A phenylalanine sits on a β-strand of the ferrous iron transporter FeoA-like domain-containing protein from Clostridia, at a site otherwise rich in isoleucine. This protein is our target, and the binder is a 126-residue nanobody. Nothing here is measured: every structure and every outcome is a computed prediction.

Target sequence: MQALSTAAPGKVYTIKWMFGLPEVLDIIRNCQIEEGSEIRVFEKFNGGLIIGNKHKRIAISDDAAARIQV

Starting nanobody: QVQLVESGGGLVQAGGSLRLSCAASGLTLEDHNAAWFRRAPGKEREFVAAISWDGSFTYYADSVKGRFTISRDHAKNTVSLQMNSLRPEDTAVYYCAAAWKLKFILNIEPDDYRYWGQGTRVTVSA

Backbone model:
Amino acid sequence: MQALSTAAPGKVYTIKWMFGLPEVLDIIRNCQIEEGSEIRVFEKFNGGLIIGNKHKRIAISDDAAARIQV
Amino acid sequence: QVQLVESGGGLVQAGGSLRLSCAASGLTLEDHNAAWFRRAPGKEREFVAAISWDGSFTYYADSVKGRFTISRDHAKNTVSLQMNSLRPEDTAVYYCAAAWKLKFILNIEPDDYRYWGQGTRVTVSA
């Protein structure tokens, strides 16, 4: 188990649990990304990650990624 | 009435530079995340760059990293795109877009942006 902020690009992870303010979690969940979801890390860049699934991709900050365990 | 108006487009030779500007009226860009998208002839809109409402979080498409810089100026209610080392492949109509601010997230899909400008054409000759 590791924080999503430490994940490798090109890999698929299953979200174990998410940690943080409800408003942030609601935004992530609107992208169909929740506990039990499989997500792909498309890219890591300075300050964040591109993550997604077959429906949507988003850029998330390192702060948000640190609150997600995979 | 909300309006986003792009300016600064034109014809430039490969290796040259242009600076695009997006001015907003009827909306305060300080409360919005902003992005640039582009559409080349015969293609769909593609993401170029985005910046968070407070300027602290930016993201660039791989094709423009290191060459383009997105910035914002709250006092002027504008967002800008500095485009350096231009290539013919950068030829497109460039669109400014805005969405209500989100903490820690930048949308990279066009459908997630509510407000759009009319576009400014950039042509890069070989």
């Amino acid at each position: 188990m590791q924080a999503l902020s430490t994940a490798a690009p090109g890999k698929v992870y299953t979200i174990k649990w998410m940690f943080g303010l409800p408003e942030v979690l609601d935004i992530i969940r609107n992208c169909q990304i929740e506990e039990g979801s499989e997500i792909r890390v498309f890219e890591k860049f300075n300050g964040g990650l591109i993550i997604g699934n077959k429906h949507k991709r988003i850029a998330i900050s390192d702060d948000a990624a640190a609150r997600i365990q995979v | 009435q909300v309006q986003l108006v792009e300016s600064g487009g034109g014809l430039v030779q490969a290796g040259g530079s242009l600076r695009l500007s997006c001015a907003a009226s009827g909306l305060t860009l300080e409360d919005h995340n902003a992005a640039w998208f582009r559409r080349a002839p015969g293609k769909e809109r593609e993401f170029v760059a985005a910046i968070s409402w407070d300027g602290s979080f930016t993201y660039y498409a791989d094709s423009v990293k290191g060459r383009f810089t997105i910035s914002r100026d709250h006092a002027k209610n504008t967002v800008s795109l500095q485009m350096n080392s231009l290539r013919p492949e950068d030829t497109a109509v460039y669109y400014c877009a805005a969405a209500w601010k989100l903490k820690f997230i930048l949308n990279i899909e066009p459908d997630d942006y509510r407000y759009w400008g009319q576009g400014t054409r950039v042509t890069v000759s070989a």

Residues are numbered sequentially along each chain, not by an antibody scheme. At the start, the nanobody's CDR2 lies against that phenylalanine, target F45, while CDR3 forms backbone hydrogen bonds with target A59 and S61 and reaches the helix bearing V24 and I27. Each round makes one mutation in the reference, the best design so far.

Round 1 makes Y59T in CDR2. The tyrosine hydrogen-bonds to target E43 and rests against E43, F45, I50 and A59. The variant is predicted to bind less avidly than the reference and is set aside. Threonine keeps only target F45 and A59, apparently being too short to reach E43 and I50.

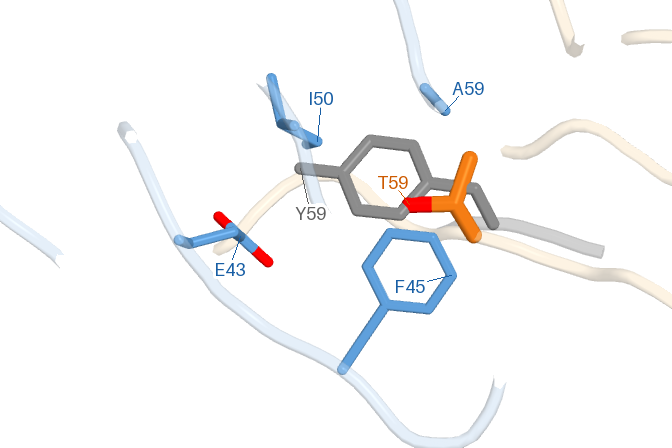
Y59T beside target E43, F45, I50 and A59, with the old side chain gray, the new one orange and target residues blue. Only one of the repeated predictions is pictured each time, with dashes for its possible hydrogen bonds; the discussion ignores those that don't recur across predictions.

Round 2 replaces the same tyrosine, with its hydrogen bond to target E43, through Y59Q. Engineered into the reference, the mutation greatly loosens predicted binding and is dropped. The model cannot place this nanobody on the target with confidence, so no contacts are available to explain the loss.

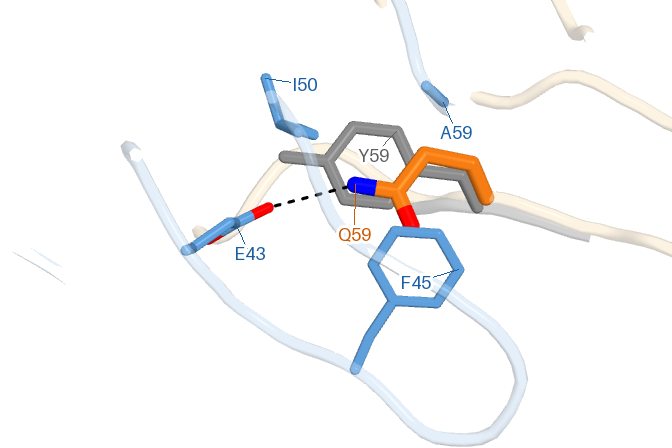
Y59Q with target E43, F45, I50 and A59.

Round 3 makes K103P in CDR3, where the lysine has no lasting contact with the target. Predicted affinity improves, and the variant becomes the reference. Proline settles against V24 and I27 of the target helix. Its nonpolar ring probably suits them better than a charged chain does, and it may also stiffen the loop.

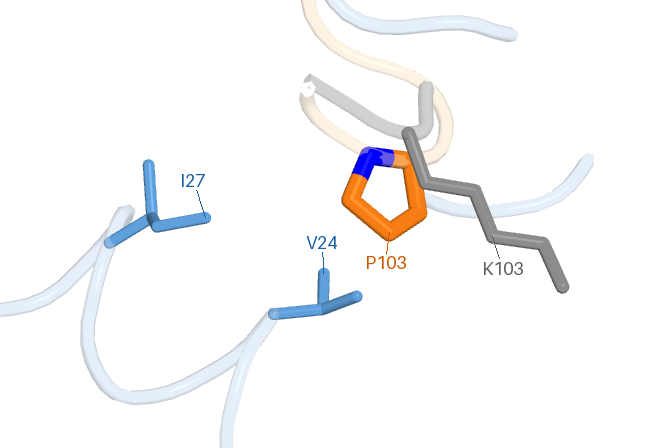
K103P with target V24 and I27.

Round 4 makes F104G next door. The phenylalanine touches target S61, D63 and A64, and its backbone hydrogen-bonds to that of S61. With this mutation, affinity is expected to increase, and G104 is carried forward. The side-chain packing disappears while the backbone bond remains. Contacts alone do not explain the gain; glycine may relieve crowding or allow a more comfortable turn.

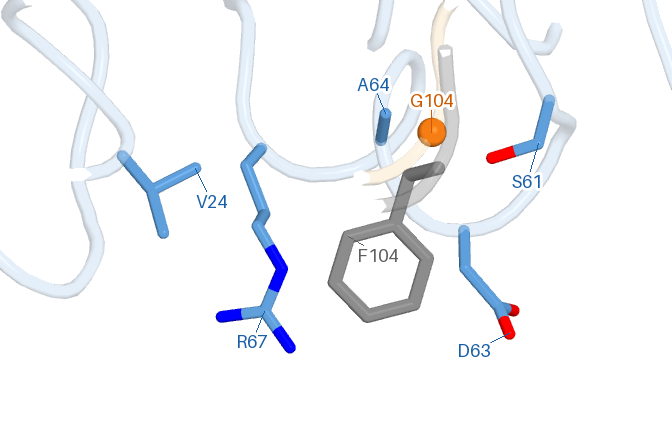
F104G among target V24, S61, D63, A64 and R67.

Round 5 tries Y59I on the tyrosine that meets target E43, F45, I50 and A59. Built from the reference, this variant is computed to be the weaker binder and is discarded. Isoleucine keeps the nonpolar partners but loses E43, and binder E109 loses a hydrogen bond to the backbone of target R57. Hydrophobic packing alone seems an incomplete substitute for tyrosine.

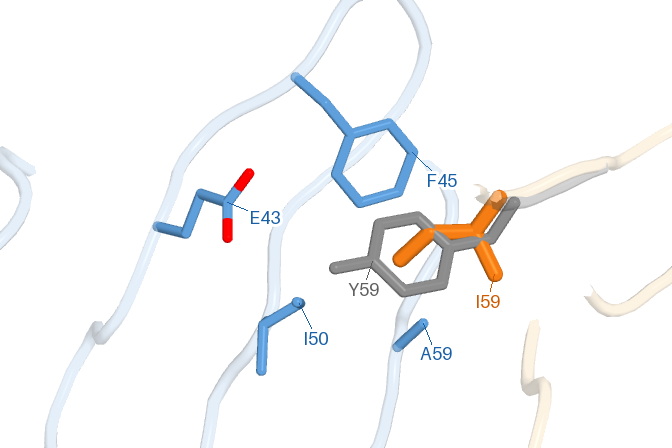
Y59I with target E43, F45, I50 and A59.

Round 6 makes G104N, where glycine meets target S61 only through the backbone. The modelled interface binds worse, so glycine stays. Asparagine keeps the backbone bond, adds a hydrogen bond to S61 and touches target A64. Binder P103 and I105 gain contact with target E23 and I27, respectively, while binder Y59 loses target A59. The added contacts bring no net benefit, which suggests that this position prefers the small size or flexibility of glycine.

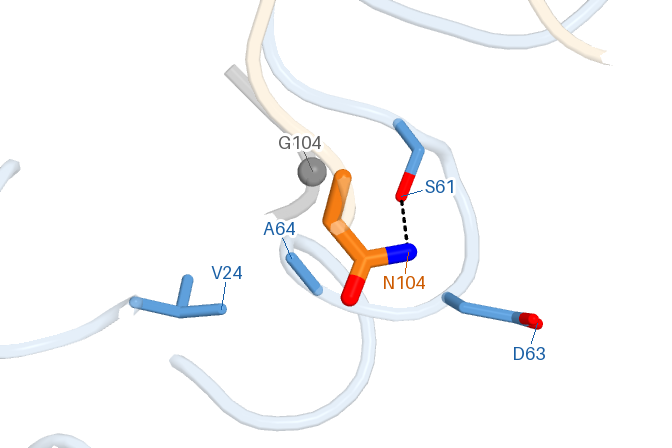
G104N with target V24, S61, D63 and A64.

Round 7 makes L102V in CDR3, shortening a leucine that leans on target I27. The variant is predicted to bind about as well as the reference, which is kept. Valine touches both V24 and I27 of the target, while binder E109 loses its bond to the target R57 backbone. These small changes may offset each other.

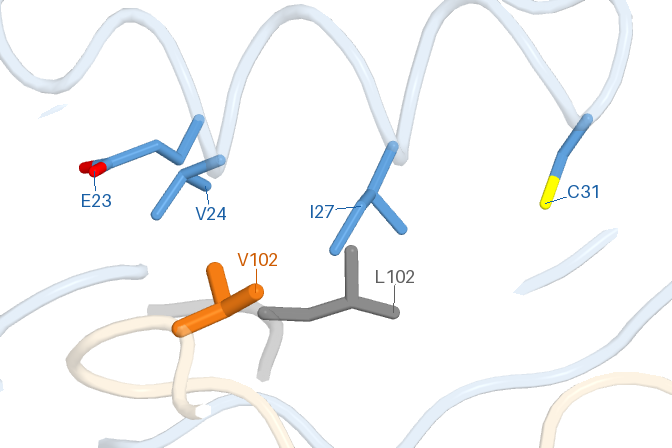
L102V near target E23, V24, I27 and C31.

Round 8 makes N107F in CDR3, where the asparagine only grazes target I58. Engineered into the reference, the mutation tightens predicted binding and is adopted. Phenylalanine lies against target I27 and I58, bridging helix and strand. A nonpolar ring probably covers these isoleucines better than a small polar amide can.

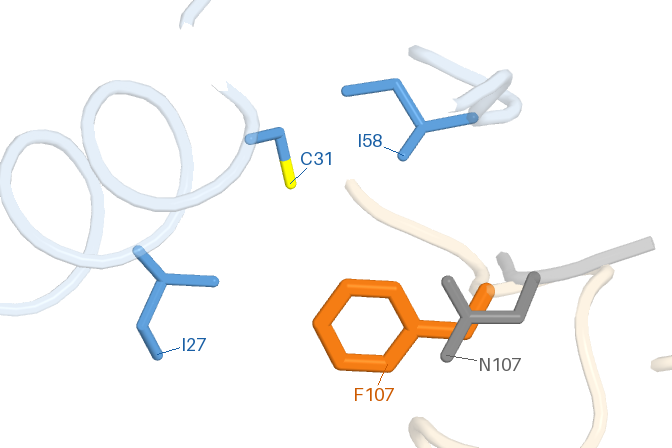
N107F with target I27, C31 and I58.

Round 9 makes D111E, lengthening a CDR3 aspartate that has no persistent partner on the target. Predicted affinity is retained, and the reference is unchanged. Glutamate finds no partner either, consistent with a conservative exchange outside the interface.

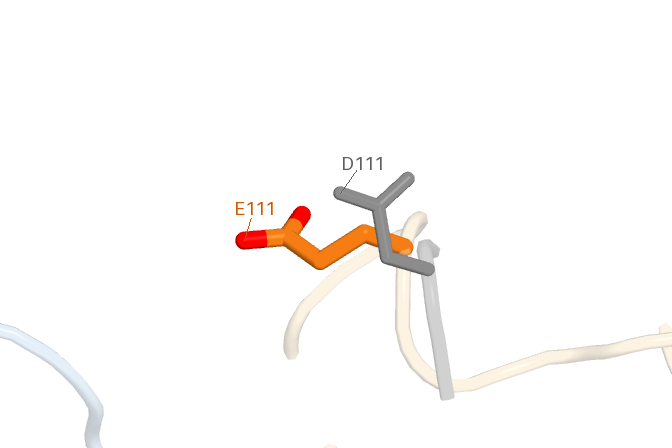
D111E, with no target residue close enough to draw.

Round 10 makes T28D in CDR1, at a threonine that does not regularly touch the target. With this mutation, affinity is expected to stay put, and it is not carried forward. Aspartate also remains out of contact, so its charge is presumably too distant to matter.

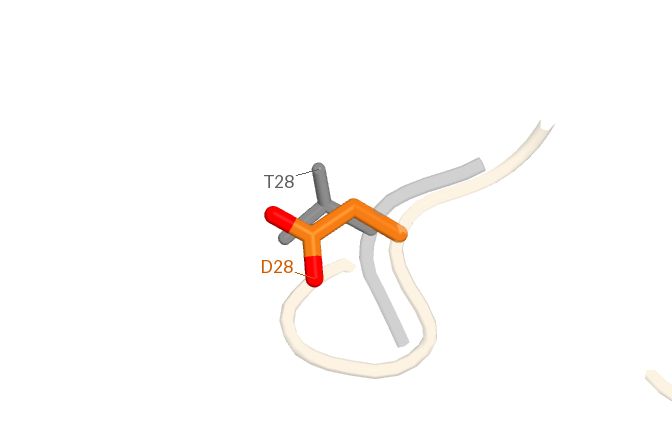
T28D, with no target residue near enough to appear.

Round 11 makes E109Y in CDR3. The glutamate lies along target K56 and hydrogen-bonds to the backbone of R57. The variant is modelled as neither stronger nor weaker than the reference, and glutamate stays. Tyrosine gives up the hydrogen bond but rests on both K56 and R57, plausibly an even trade.

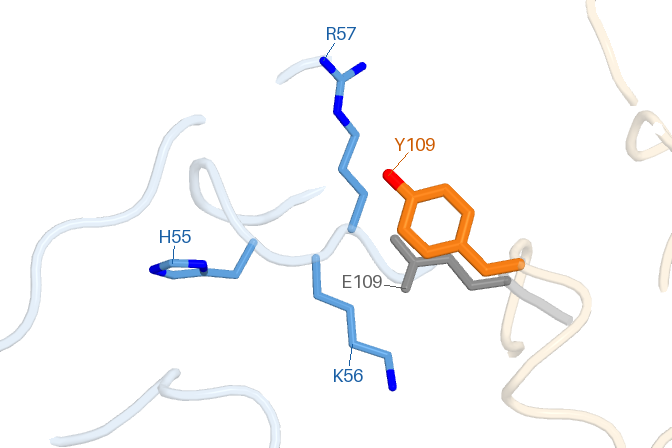
E109Y with target H55, K56 and R57.

Round 12 makes L102Y, putting a ring in place of the leucine on target I27. The computed interface binds no differently, so leucine remains. Tyrosine touches target E23 and I27, while binder I105 gains target V24 and loses I58. Leucine, valine and tyrosine all reach I27, which may be all this position requires.

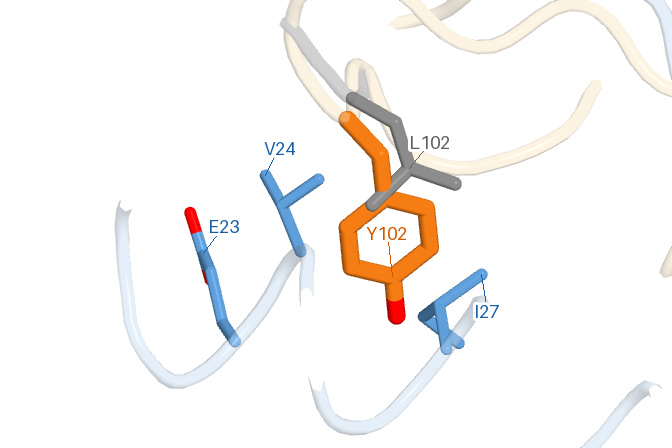
L102Y with target E23, V24 and I27.

Round 13 makes F107P, replacing the ring that spans target I27 and I58. The variant is predicted to bind far less avidly than the reference and is rejected. Proline holds no stable contact with the target. Besides losing the packing, it may distort the backbone beside binder L106, which pairs with target A59.

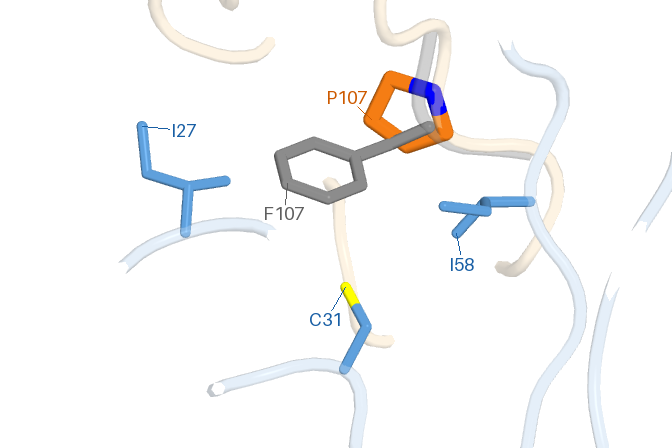
F107P with target I27, C31 and I58.

Round 14 makes F57Q in CDR2, where the phenylalanine covers target F45, A59, I60 and S61. Introduced into the reference, the mutation sharply loosens predicted binding and is not kept. Glutamine retains only S61, although binder I105 picks up target V24. A flexible amide is probably a poor replacement for a flat ring on this largely nonpolar surface.

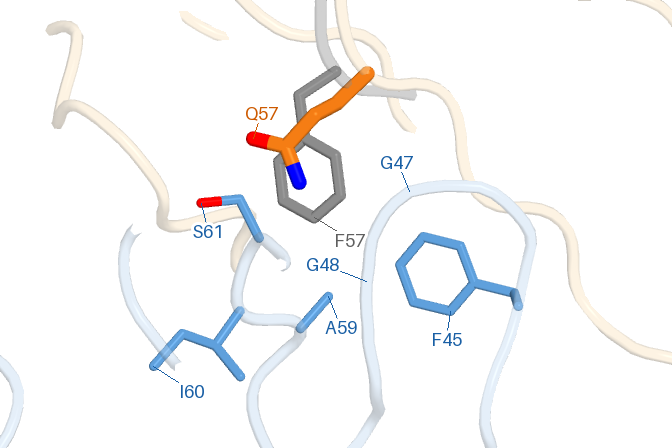
F57Q with target F45, G47, G48, A59, I60 and S61.

Round 15 makes Y59Q again, now in a reference carrying P103, G104 and F107. The tyrosine still bonds to target E43 and touches F45, I50 and A59. Predicted affinity is greatly diminished, and tyrosine stays. This time glutamine can be placed, against F45, I50 and A59 but without E43. Isoleucine has those same partners at a smaller cost in an earlier reference, so putting a polar amide on them may carry an extra penalty.

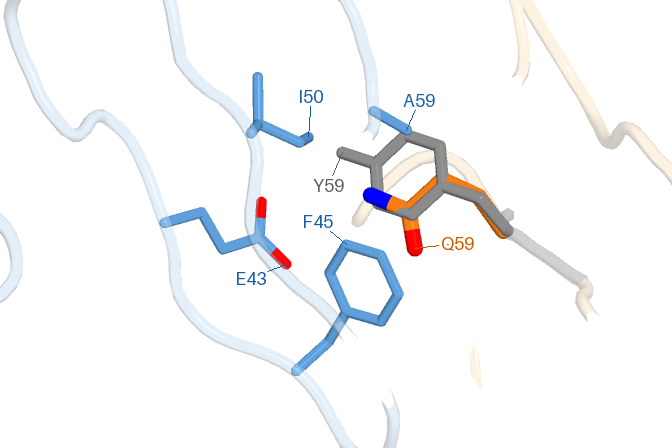
Y59Q in the current reference, with target E43, F45, I50 and A59.

Round 16 makes F57S, exchanging the ring over target F45, A59, I60 and S61 for a small hydroxyl side chain. Affinity is expected to fall steeply, and the reference stands. Serine makes no lasting contact; elsewhere, binder P103 gains target L21 and binder I105 loses target I58. As with glutamine, the likely cause is the loss of broad nonpolar packing.

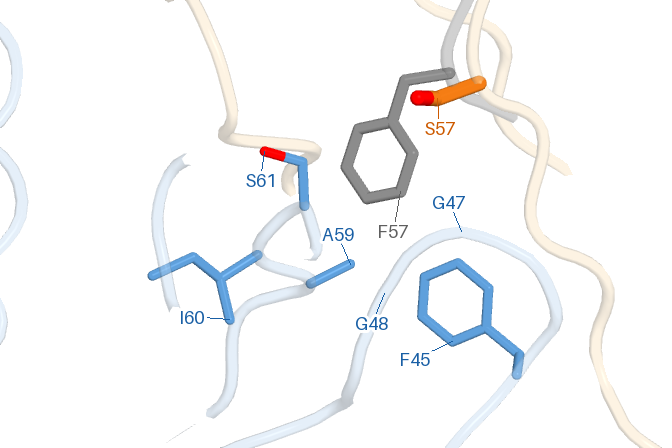
F57S with target F45, G47, G48, A59, I60 and S61.

Round 17 makes I105E in CDR3. In the current reference, this isoleucine sits among target I28, I58 and I60. The variant is computed to be much the weaker binder and is discarded. Glutamate touches target I27 and I58 but not I28 or I60, and the backbone of binder G104 gains a hydrogen bond to target S61. Burying a charge among isoleucines probably costs far more than that bond returns.

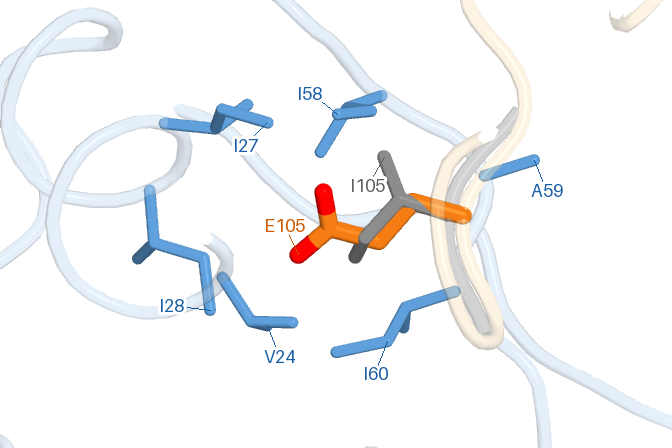
I105E with target V24, I27, I28, I58, A59 and I60.

Round 18 makes I105W at the same isoleucine among target I28, I58 and I60. The modelled interface binds better, and the variant becomes the reference. Tryptophan keeps those partners and extends to target I51 and I68, suggesting that it fills a hydrophobic pocket more completely. Nearby shifts may contribute: binder L102 gains target V24, the G104 backbone adds a bond to target S61, and binder E109 forms a salt bridge with target K56, although binder F107 loses target I27.

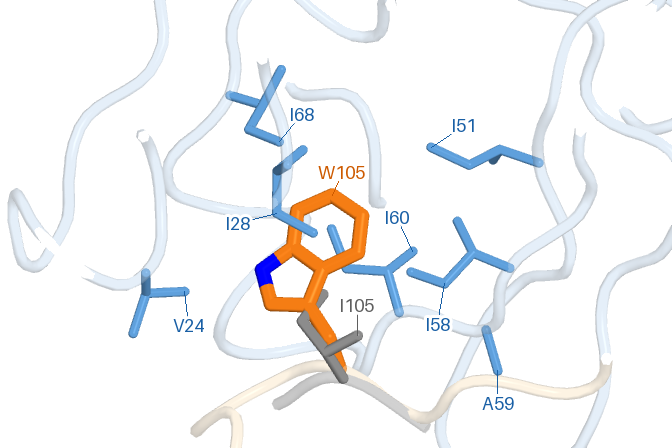
I105W with target V24, I28, I51, I58, A59, I60 and I68.

The best design overall carries K103P, F104G, I105W and N107F. It is predicted to bind far better than the starting nanobody, and its interface is modelled with confidence.

Final nanobody: QVQLVESGGGLVQAGGSLRLSCAASGLTLEDHNAAWFRRAPGKEREFVAAISWDGSFTYYADSVKGRFTISRDHAKNTVSLQMNSLRPEDTAVYYCAAAWKLPGWLFIEPDDYRYWGQGTRVTVSA

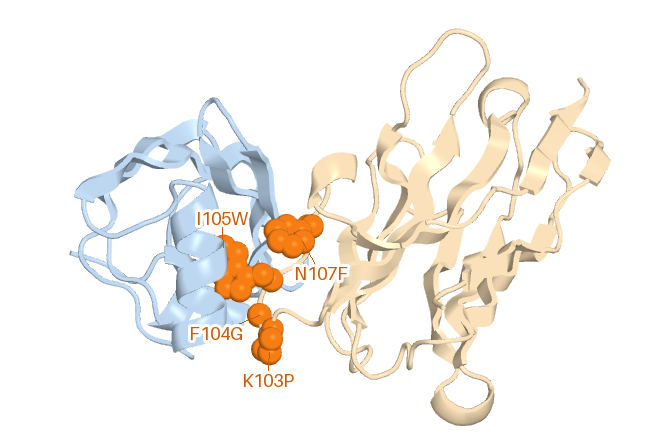
The final complex, with the target pale blue, the binder pale orange and side chains that differ from the start as orange spheres.

Against this target, the predictions favor a CDR3 that pairs its backbone with target A59 and S61 while presenting nonpolar side chains to the surface between helix and strands. Binder position 105 does best with a large hydrophobic residue, tryptophan, in the isoleucine-lined pocket, and position 107 with phenylalanine against target I58. Proline is favored at 103, beside target V24, and glycine at 104. In CDR2, the predictions favor aromatic residues on target F45: phenylalanine at 57, and at 59 a tyrosine that also hydrogen-bonds to target E43.

Binder positions 28, 102, 109 and 111 tolerate the substitutions tried without gaining from them. The packing of binder I108 on target I50 and R57 and the salt bridge from binder D112 to target K56 appear in both the starting and final models, but are untested. The predictions disfavor a charge at 105, proline at 107, phenylalanine or asparagine at 104, polar replacements at 57, and smaller, nonaromatic residues at 59.